Shaping a minibinder against the exodeoxyribonuclease 7 small subunit

The surface this binder covers is a long, mostly helical strip on the exodeoxyribonuclease 7 small subunit from Endomicrobium trichonymphae. It is rich in nonpolar side chains, with glutamates, lysines and a short acidic loop alongside them. A 94-residue minibinder lays two helices against it. All structures and changes in binding described here come from computation, not from experiment.

Target sequence: MNKKQLNFEKSLKKLEEIVSEIENADPDLDKALALFAEGAELIKSCLAKLNETKKKIEVIISSGKTEFFKE

Starting binder: NRIYKLYLARLIRLSILLGEALYDKILKNAPNDKEAKEKLFNKFEKEKEELFKEFKKIAKEDDDDDDEELKEVIEEYRRKVREIRRAYRRARRQ

In silico complex, binder last:
């Protein structure tokens, strides 16, 4: 796995932990909103990383060449 | 492409679970204060709408090779957001 995949897996694990905290730890509303905001920001960060990776692959394919790019 | 779409699908499903967890918390712990409930739900809806726009943008830029599977995951997200909104409207009317 390359470095971007490892960071993405860590982000997904953290998201799973955030969901579990809201569901199981029974936080108050202020804590639940803080956890939700953290999760939403992490989701946005993950989407930005995914979109960046997709654009790199599309540029290579669009130039008429097929290459495995680091992944 | 395949790893990218797998990660996107996992991310969308986690976003659904995150939204459901918060919504349940709002329903259980928001007291009879309708203003507080509405304020919290509006913040939730705003965040989910922003995420839906991002998911849809990425899917629109997708080419032909996995269009159906990704499309289904995004439709699942849209259905869940609508279900939460409908449940809130019913609770608000009562």
């Amino acid at each position: 796995m390359n470095k971007k995949q490892l960071n993405f897996e860590k982000s997904l694990k953290k998201l799973e932990e955030i969901v579990s905290e809201i569901e199981n730890a029974d936080p108050d509303l202020d804590k639940a909103l803080a956890l939700f905001a953290e999760g939403a920001e992490l989701i946005k960060s993950c989407l930005a990383k995914l979109n960046e990776t997709k654009k790199k692959i599309e540029v290579i394919i669009s130039s008429g060449k097929t290459e495995f790019f680091k992944e | 492409n395949r790893i990218y779409k797998l990660y996107l699908a996992r991310l969308i499903r986690l976003s659904i679970l995150l939204g459901e967890a918060l919504y349940d918390k709002i329903l259980k712990n928001a007291p009879n204060d309708k203003e507080a409930k509405e304020k919290l739900f509006n913040k939730f809806e705003k965040e989910k709408e922003e995420l839906f726009k991002e998911f849809k943008k990425i899917a629109k830029e997708d080419d032909d090779d996995d269009d159906e599977e990704l499309k289904e995951v995004i439709e699942e997200y849209r259905r869940k957001v609508r279900e939460i909104r409908r449940a809130y409207r019913r609770a608000r009317r009562q």

The binder's first helix sets L11, L14, L18 and L22 against nonpolar target residues including L12, L15, V19, F36 and I43. Its second helix runs past the target's L33, F36, K44 and L47 to K54.

The R10L, G19T, I26G and I58Y variant is predicted to bind far more weakly than the starting design. R10L removes the charge that pairs with the target's E9 and E16, while I58Y puts a bulky ring where isoleucine meets target L47. Binder positions 19 and 26 start with little contact, though glycine can destabilize a helix. The variant cannot be placed reliably, so these are only possible causes.

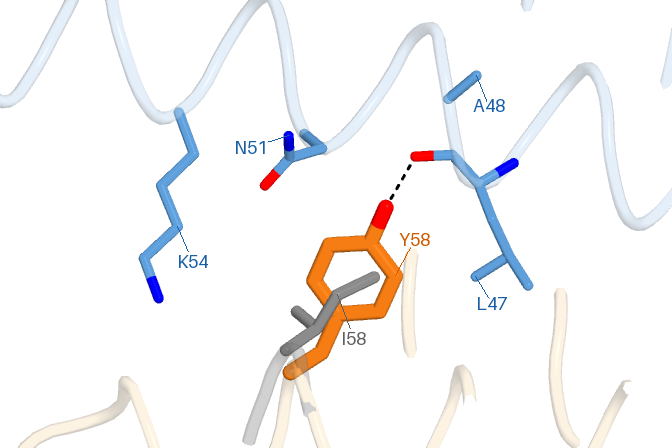
Binder substitution I58Y near target L47, N51 and K54, with the old side chain gray, the new one orange and target residues blue. Here and below, any dashes link polar atoms that lie close in one sampled model; the discussion ignores those that don't recur across predictions.

Next come L18F, A21L, I26R and E61D, and the modelled binding is much looser than at the start. Binder L18 sits against the target's V19, F36 and G39, and A21 against its I22 and E23. Enlarging both may crowd a close fit, although there is no dependable structure to confirm it.

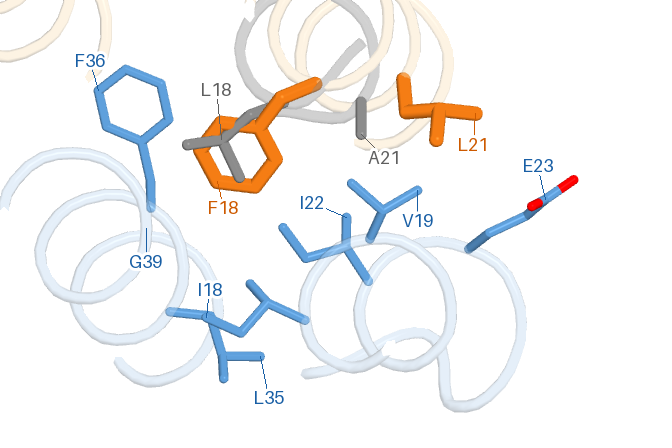
L18F and A21L beside target V19, I22, E23 and F36.

Calculations indicate that Y7V, L8M, L18V and L22M together disfavor complex formation. Valine cannot reproduce binder Y7's hydrogen bond to target E9 or its broad contact with target F8 and L12, and it also shortens position 18. The methionines replace leucines facing target L50 and F36 with more flexible chains. How the new side chains settle is uncertain.

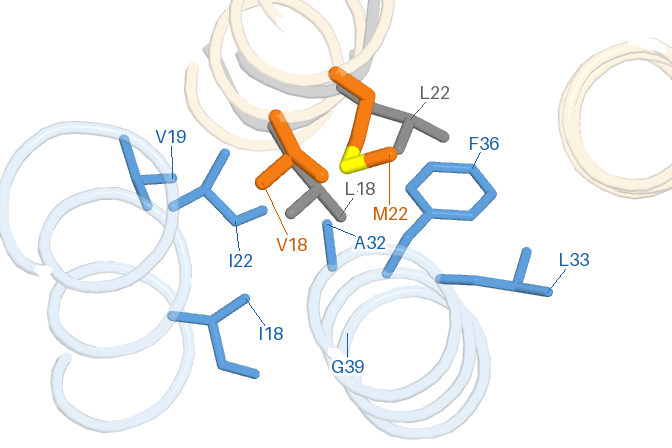
L18V and L22M near target V19, A32, L33 and F36.

With Y7N, R10I, L17V and I58L, the predicted interaction is undermined. Both binder residues that bond to target E9 are replaced, and both also cover target L12. The other substitutions reshape side chains facing target V19 and L47. Losing the polar anchors is a plausible cause, but the variant's placement is unresolved.

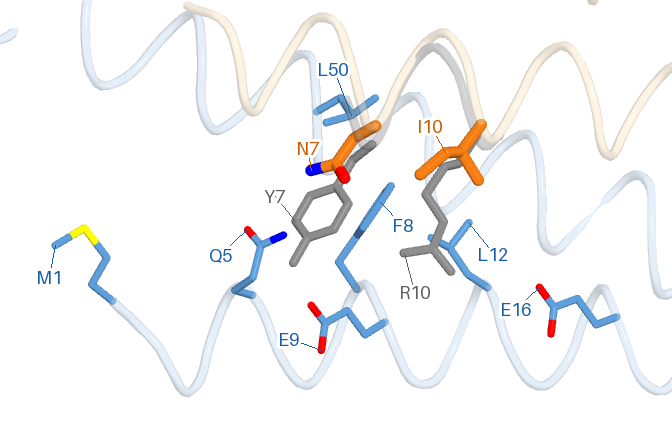
Y7N and R10I facing target F8, E9, L12 and E16.

Per the model, I3V, L18V, F44A and E47K probably lower affinity. Binder I3 is peripheral, but L18, F44 and E47 all touch target F36, and two of them shrink. E47K also turns a salt bridge partner of target K44 into a like charge. Either effect could matter, and no trustworthy structure separates them.

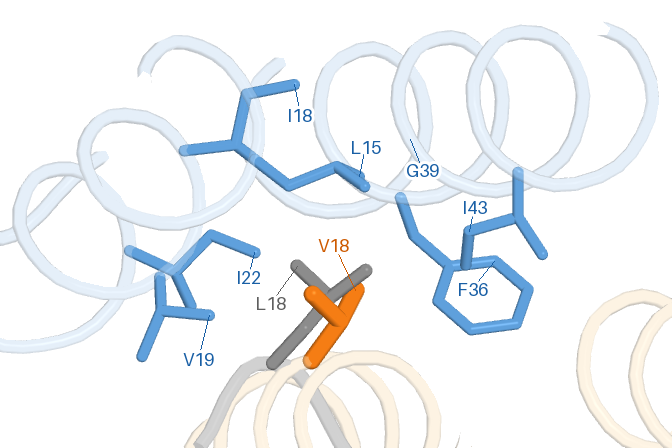
L18V among target V19, F36, G39 and I43.

The L17Y, L18A, I26V and E61R variant is a weaker predicted binder than the starting design. Alanine at binder position 18 would leave space between target V19 and F36, and tyrosine at 17 adds bulk beside that valine. E61R brings a positive charge toward target K54. This reasoning rests on the starting contacts, since the new arrangement is unclear.

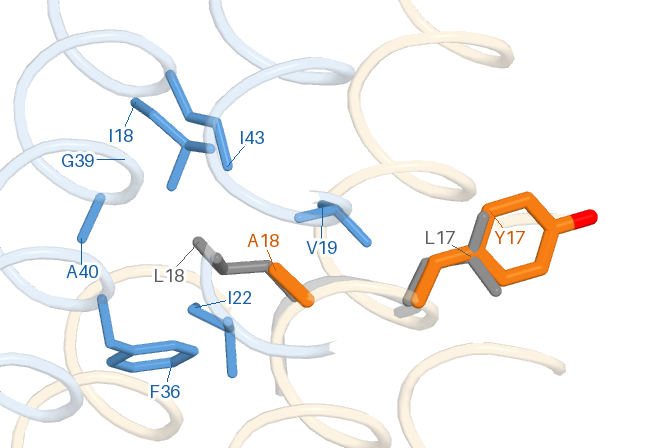
L18A and L17Y near target V19, I22 and F36.

When I3H, Y7V, K25I and I58W are evaluated, the computed binding is looser, and the starting design remains the best design so far. Binder K25 forms a salt bridge with target D26 and a hydrogen bond to the backbone of target P27; an isoleucine side chain can do neither. The binder also loses its Y7 ring and gains bulk at 58. Without a settled structure, the cause stays open.

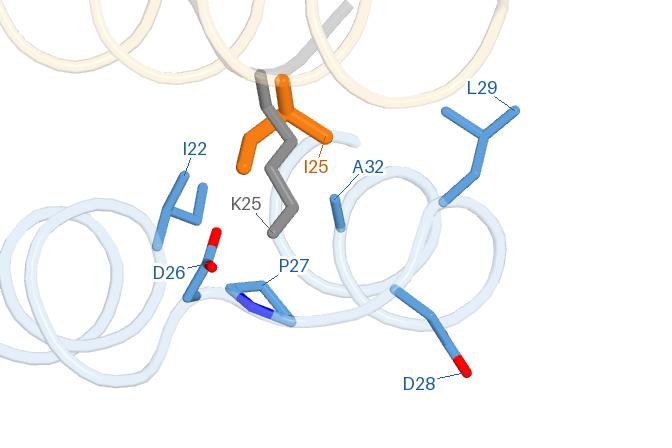
K25I beside target D26, P27 and D28.

Calculations indicate that L8F, L17R, L22F and N29K strongly favor complex formation. Binder R17 keeps leucine's contact with target V19 and adds salt bridges to the target's E16 and E23, plus a hydrogen bond to its S20. Arginine suits such a site, with a hydrocarbon stem for the valine and a charged tip for the acids.

Binder K29 now pairs with target D26, and binder F8 reaches target L47 as well as L50. Binder F22 concentrates on target F36, while K25 gives up its backbone hydrogen bond and meets target I22 and E23. The added charge pairs probably help, but no substitution is tested alone. All four carry forward in the best design so far.

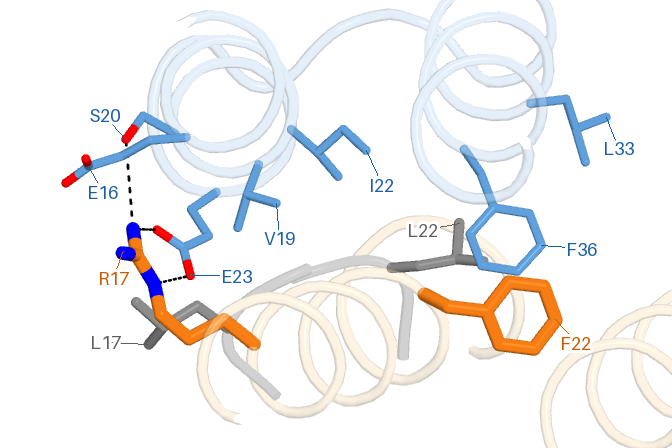
L17R and L22F with target E16, V19, S20, E23 and F36.

According to the model, Y7F, R17K, K29F and L51M probably reduce affinity relative to that new design. Binder F7 still covers target F8 and L12 but lacks the hydroxyl for target E9. K17 only grazes target V19 and makes neither salt bridge, suggesting that positive charge alone does not replace arginine. F29 trades the pairing with target D26 for contact with target L29, and M51 adds target L47. The extra nonpolar contact apparently fails to repay the polar losses.

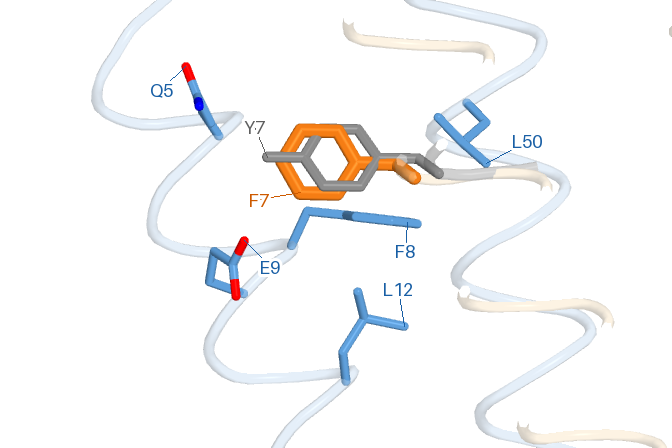
Y7F near target Q5, F8, E9 and L12.

Owing to L14S, A21F, F55W and D62Q, the modelled interaction is severely undermined. Serine is a small, polar replacement for binder L14, which rests on target L15 and E16. A21F and F55W add bulk against target I22 and L47, while position 62 hardly engages the target. A gap and crowding are both plausible, though no reliable complex emerges.

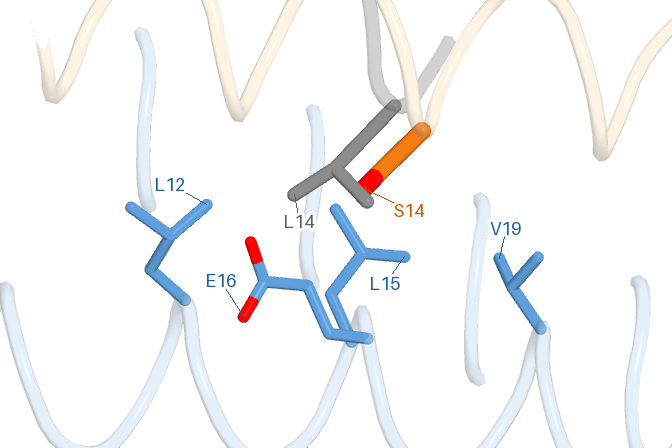
L14S opposite target L12, L15, E16 and V19.

The L11F, R17W, K25H and E50W variant is expected to bind far more weakly than the best design so far. Binder L11 is surrounded by the target's L12, I43, C46, L47 and L50, where a ring may not fit. The tryptophans cannot keep the salt bridges from R17 to target E16 and E23, or from E50 to target K44. The new geometry is too uncertain to tell these effects apart.

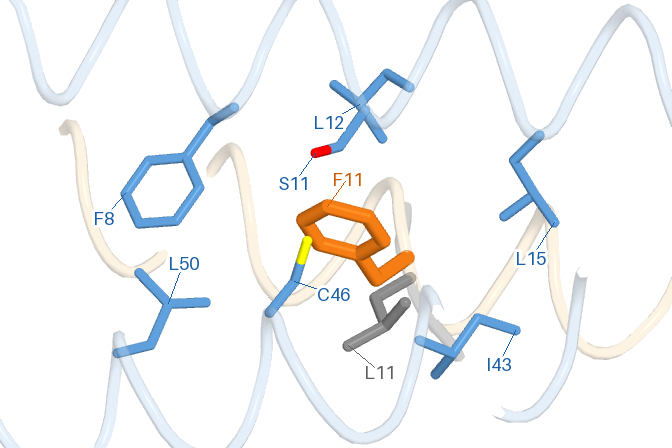
L11F among target L12, I43, C46 and L50.

D62L is evaluated alone, and the result is a tighter predicted binder. Both aspartate and leucine merely brush target K54, so direct contact does not explain the gain. Nearby, the backbone hydrogen bond with that lysine passes from binder I58 to E61, and binder Y4 shifts to target T53, which suggests a local resettling. D62L joins the best design so far.

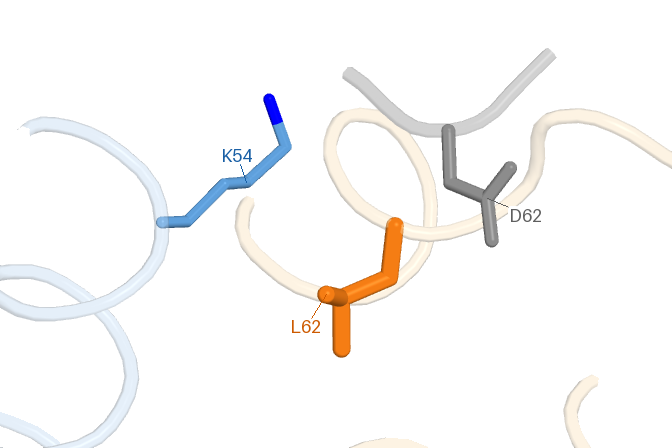
D62L near target K54, with the old binder laid onto the new pose.

Calculations indicate that E54L is roughly neutral toward complex formation. The leucine rests against target L47, which the glutamate scarcely reaches, and binder K25 gains a salt bridge to target D26. Added contacts evidently need not bring a net benefit. The substitution is not kept.

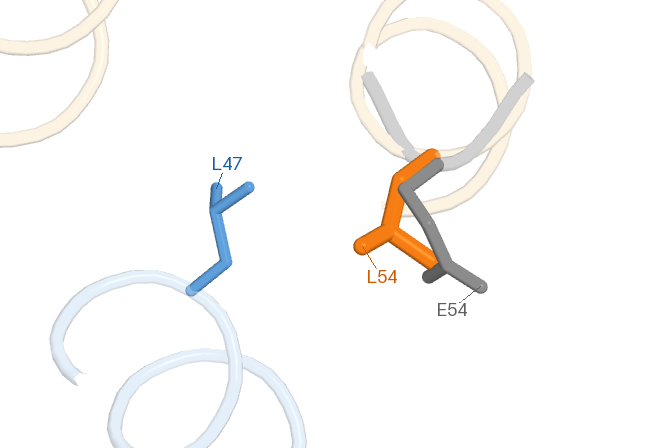
E54L beside target L47.

With N1Q, F44M, K48M and E54D, the predicted interaction is reinforced. Binder M44 lies against target F36, which F44 only skims in the preceding best design, and M48 comes just within reach of it. Flexible methionines may fit around this ring more easily. Binder D54 meets target L47, while Q1 has no lasting contact. Elsewhere, binder F22 gains target A32 and L33 and Y7 hydrogen bonds to target E9, although R17 loses its bond to target S20. The credit belongs to the group, and all four substitutions carry forward.

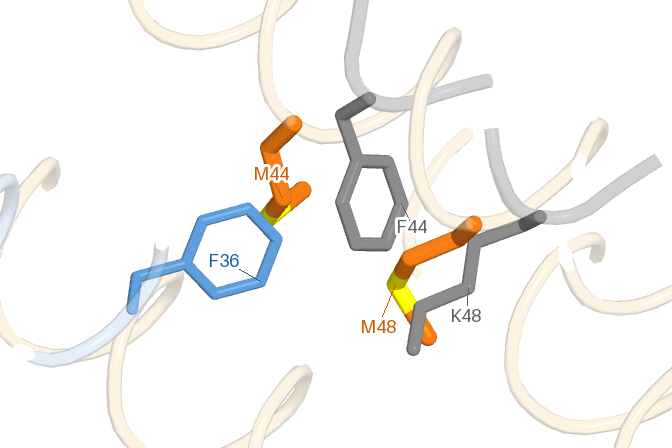
F44M and K48M around target F36.

Per the model, I3F, Y7M, F8Y and L14D probably lower affinity by a large margin. Binder D14 puts a negative charge close to target E16, and M7 gives up the hydrogen bond to target E9 and the contact with target L12. Binder Y8 keeps the same partners as phenylalanine, and F3 adds contact with target Q5. Repulsion at 14 and the loss of tyrosine at 7 therefore seem the likelier causes.

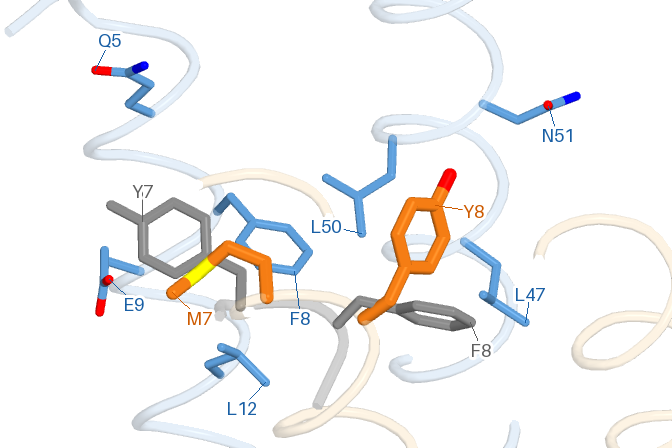
Y7M and F8Y near target F8, E9, L12, L47 and L50.

The L62F variant is predicted to bind about as well as the best design so far. Leucine is at the edge of contact with target K54, and phenylalanine makes no consistent contact, though binder K43 newly meets target L33. This fits the idea that the earlier gain at 62 comes from removing aspartate, a poor helix former, more than from a specific fit. Leucine stays.

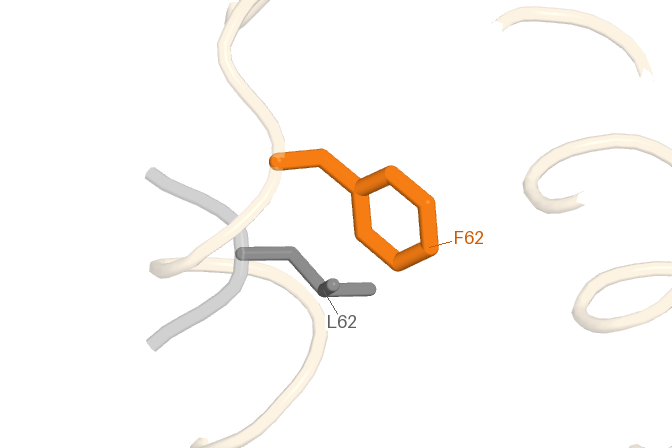
L62F, with no target residue close enough to be drawn.

The best design overall carries N1Q, L8F, L17R, L22F, N29K, F44M, K48M, E54D and D62L. It is predicted to bind far better than the start, and its interface is modelled with confidence.

Final binder: QRIYKLYFARLIRLSIRLGEAFYDKILKKAPNDKEAKEKLFNKMEKEMEELFKDFKKIAKELDDDDDEELKEVIEEYRRKVREIRRAYRRARRQ

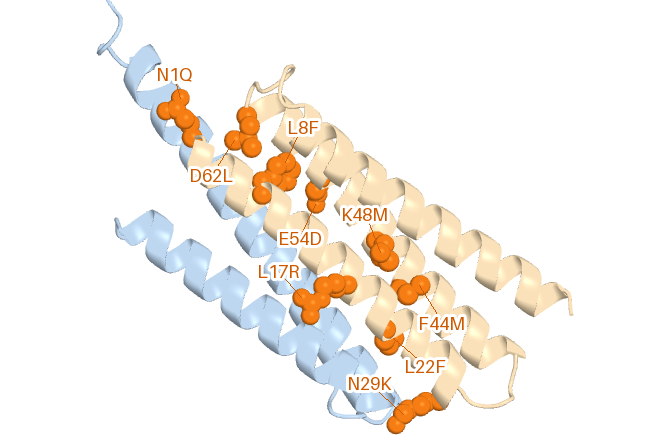
The whole final complex, with the target pale blue, the binder pale orange and side chains that differ from the start as orange spheres.

The predictions favor a first helix with a leucine core at binder positions 11, 14 and 18 and a small alanine at 21. Around that core they favor tyrosine at 7, for target F8, L12 and E9, and phenylalanines at 8 and 22, for target L47, L50 and F36. The target's acids are best met by positive side chains: R10 for E16, R17 for E16 and E23, and K25 and K29 for D26. On the second helix, the favored design has methionine at 44 against target F36, glutamate at 47 for target K44, and nonpolar residues at 51, 55 and 58 along target I43 and L47. Leucine or phenylalanine is preferred to aspartate at 62.

The predictions argue against resizing the core leucines, placing an acid beside target E16, replacing binder Y7, or removing the charged partners of the target's acids. Most of these preferences come from substitutions made in groups, so they are firmer as a pattern than at any single position.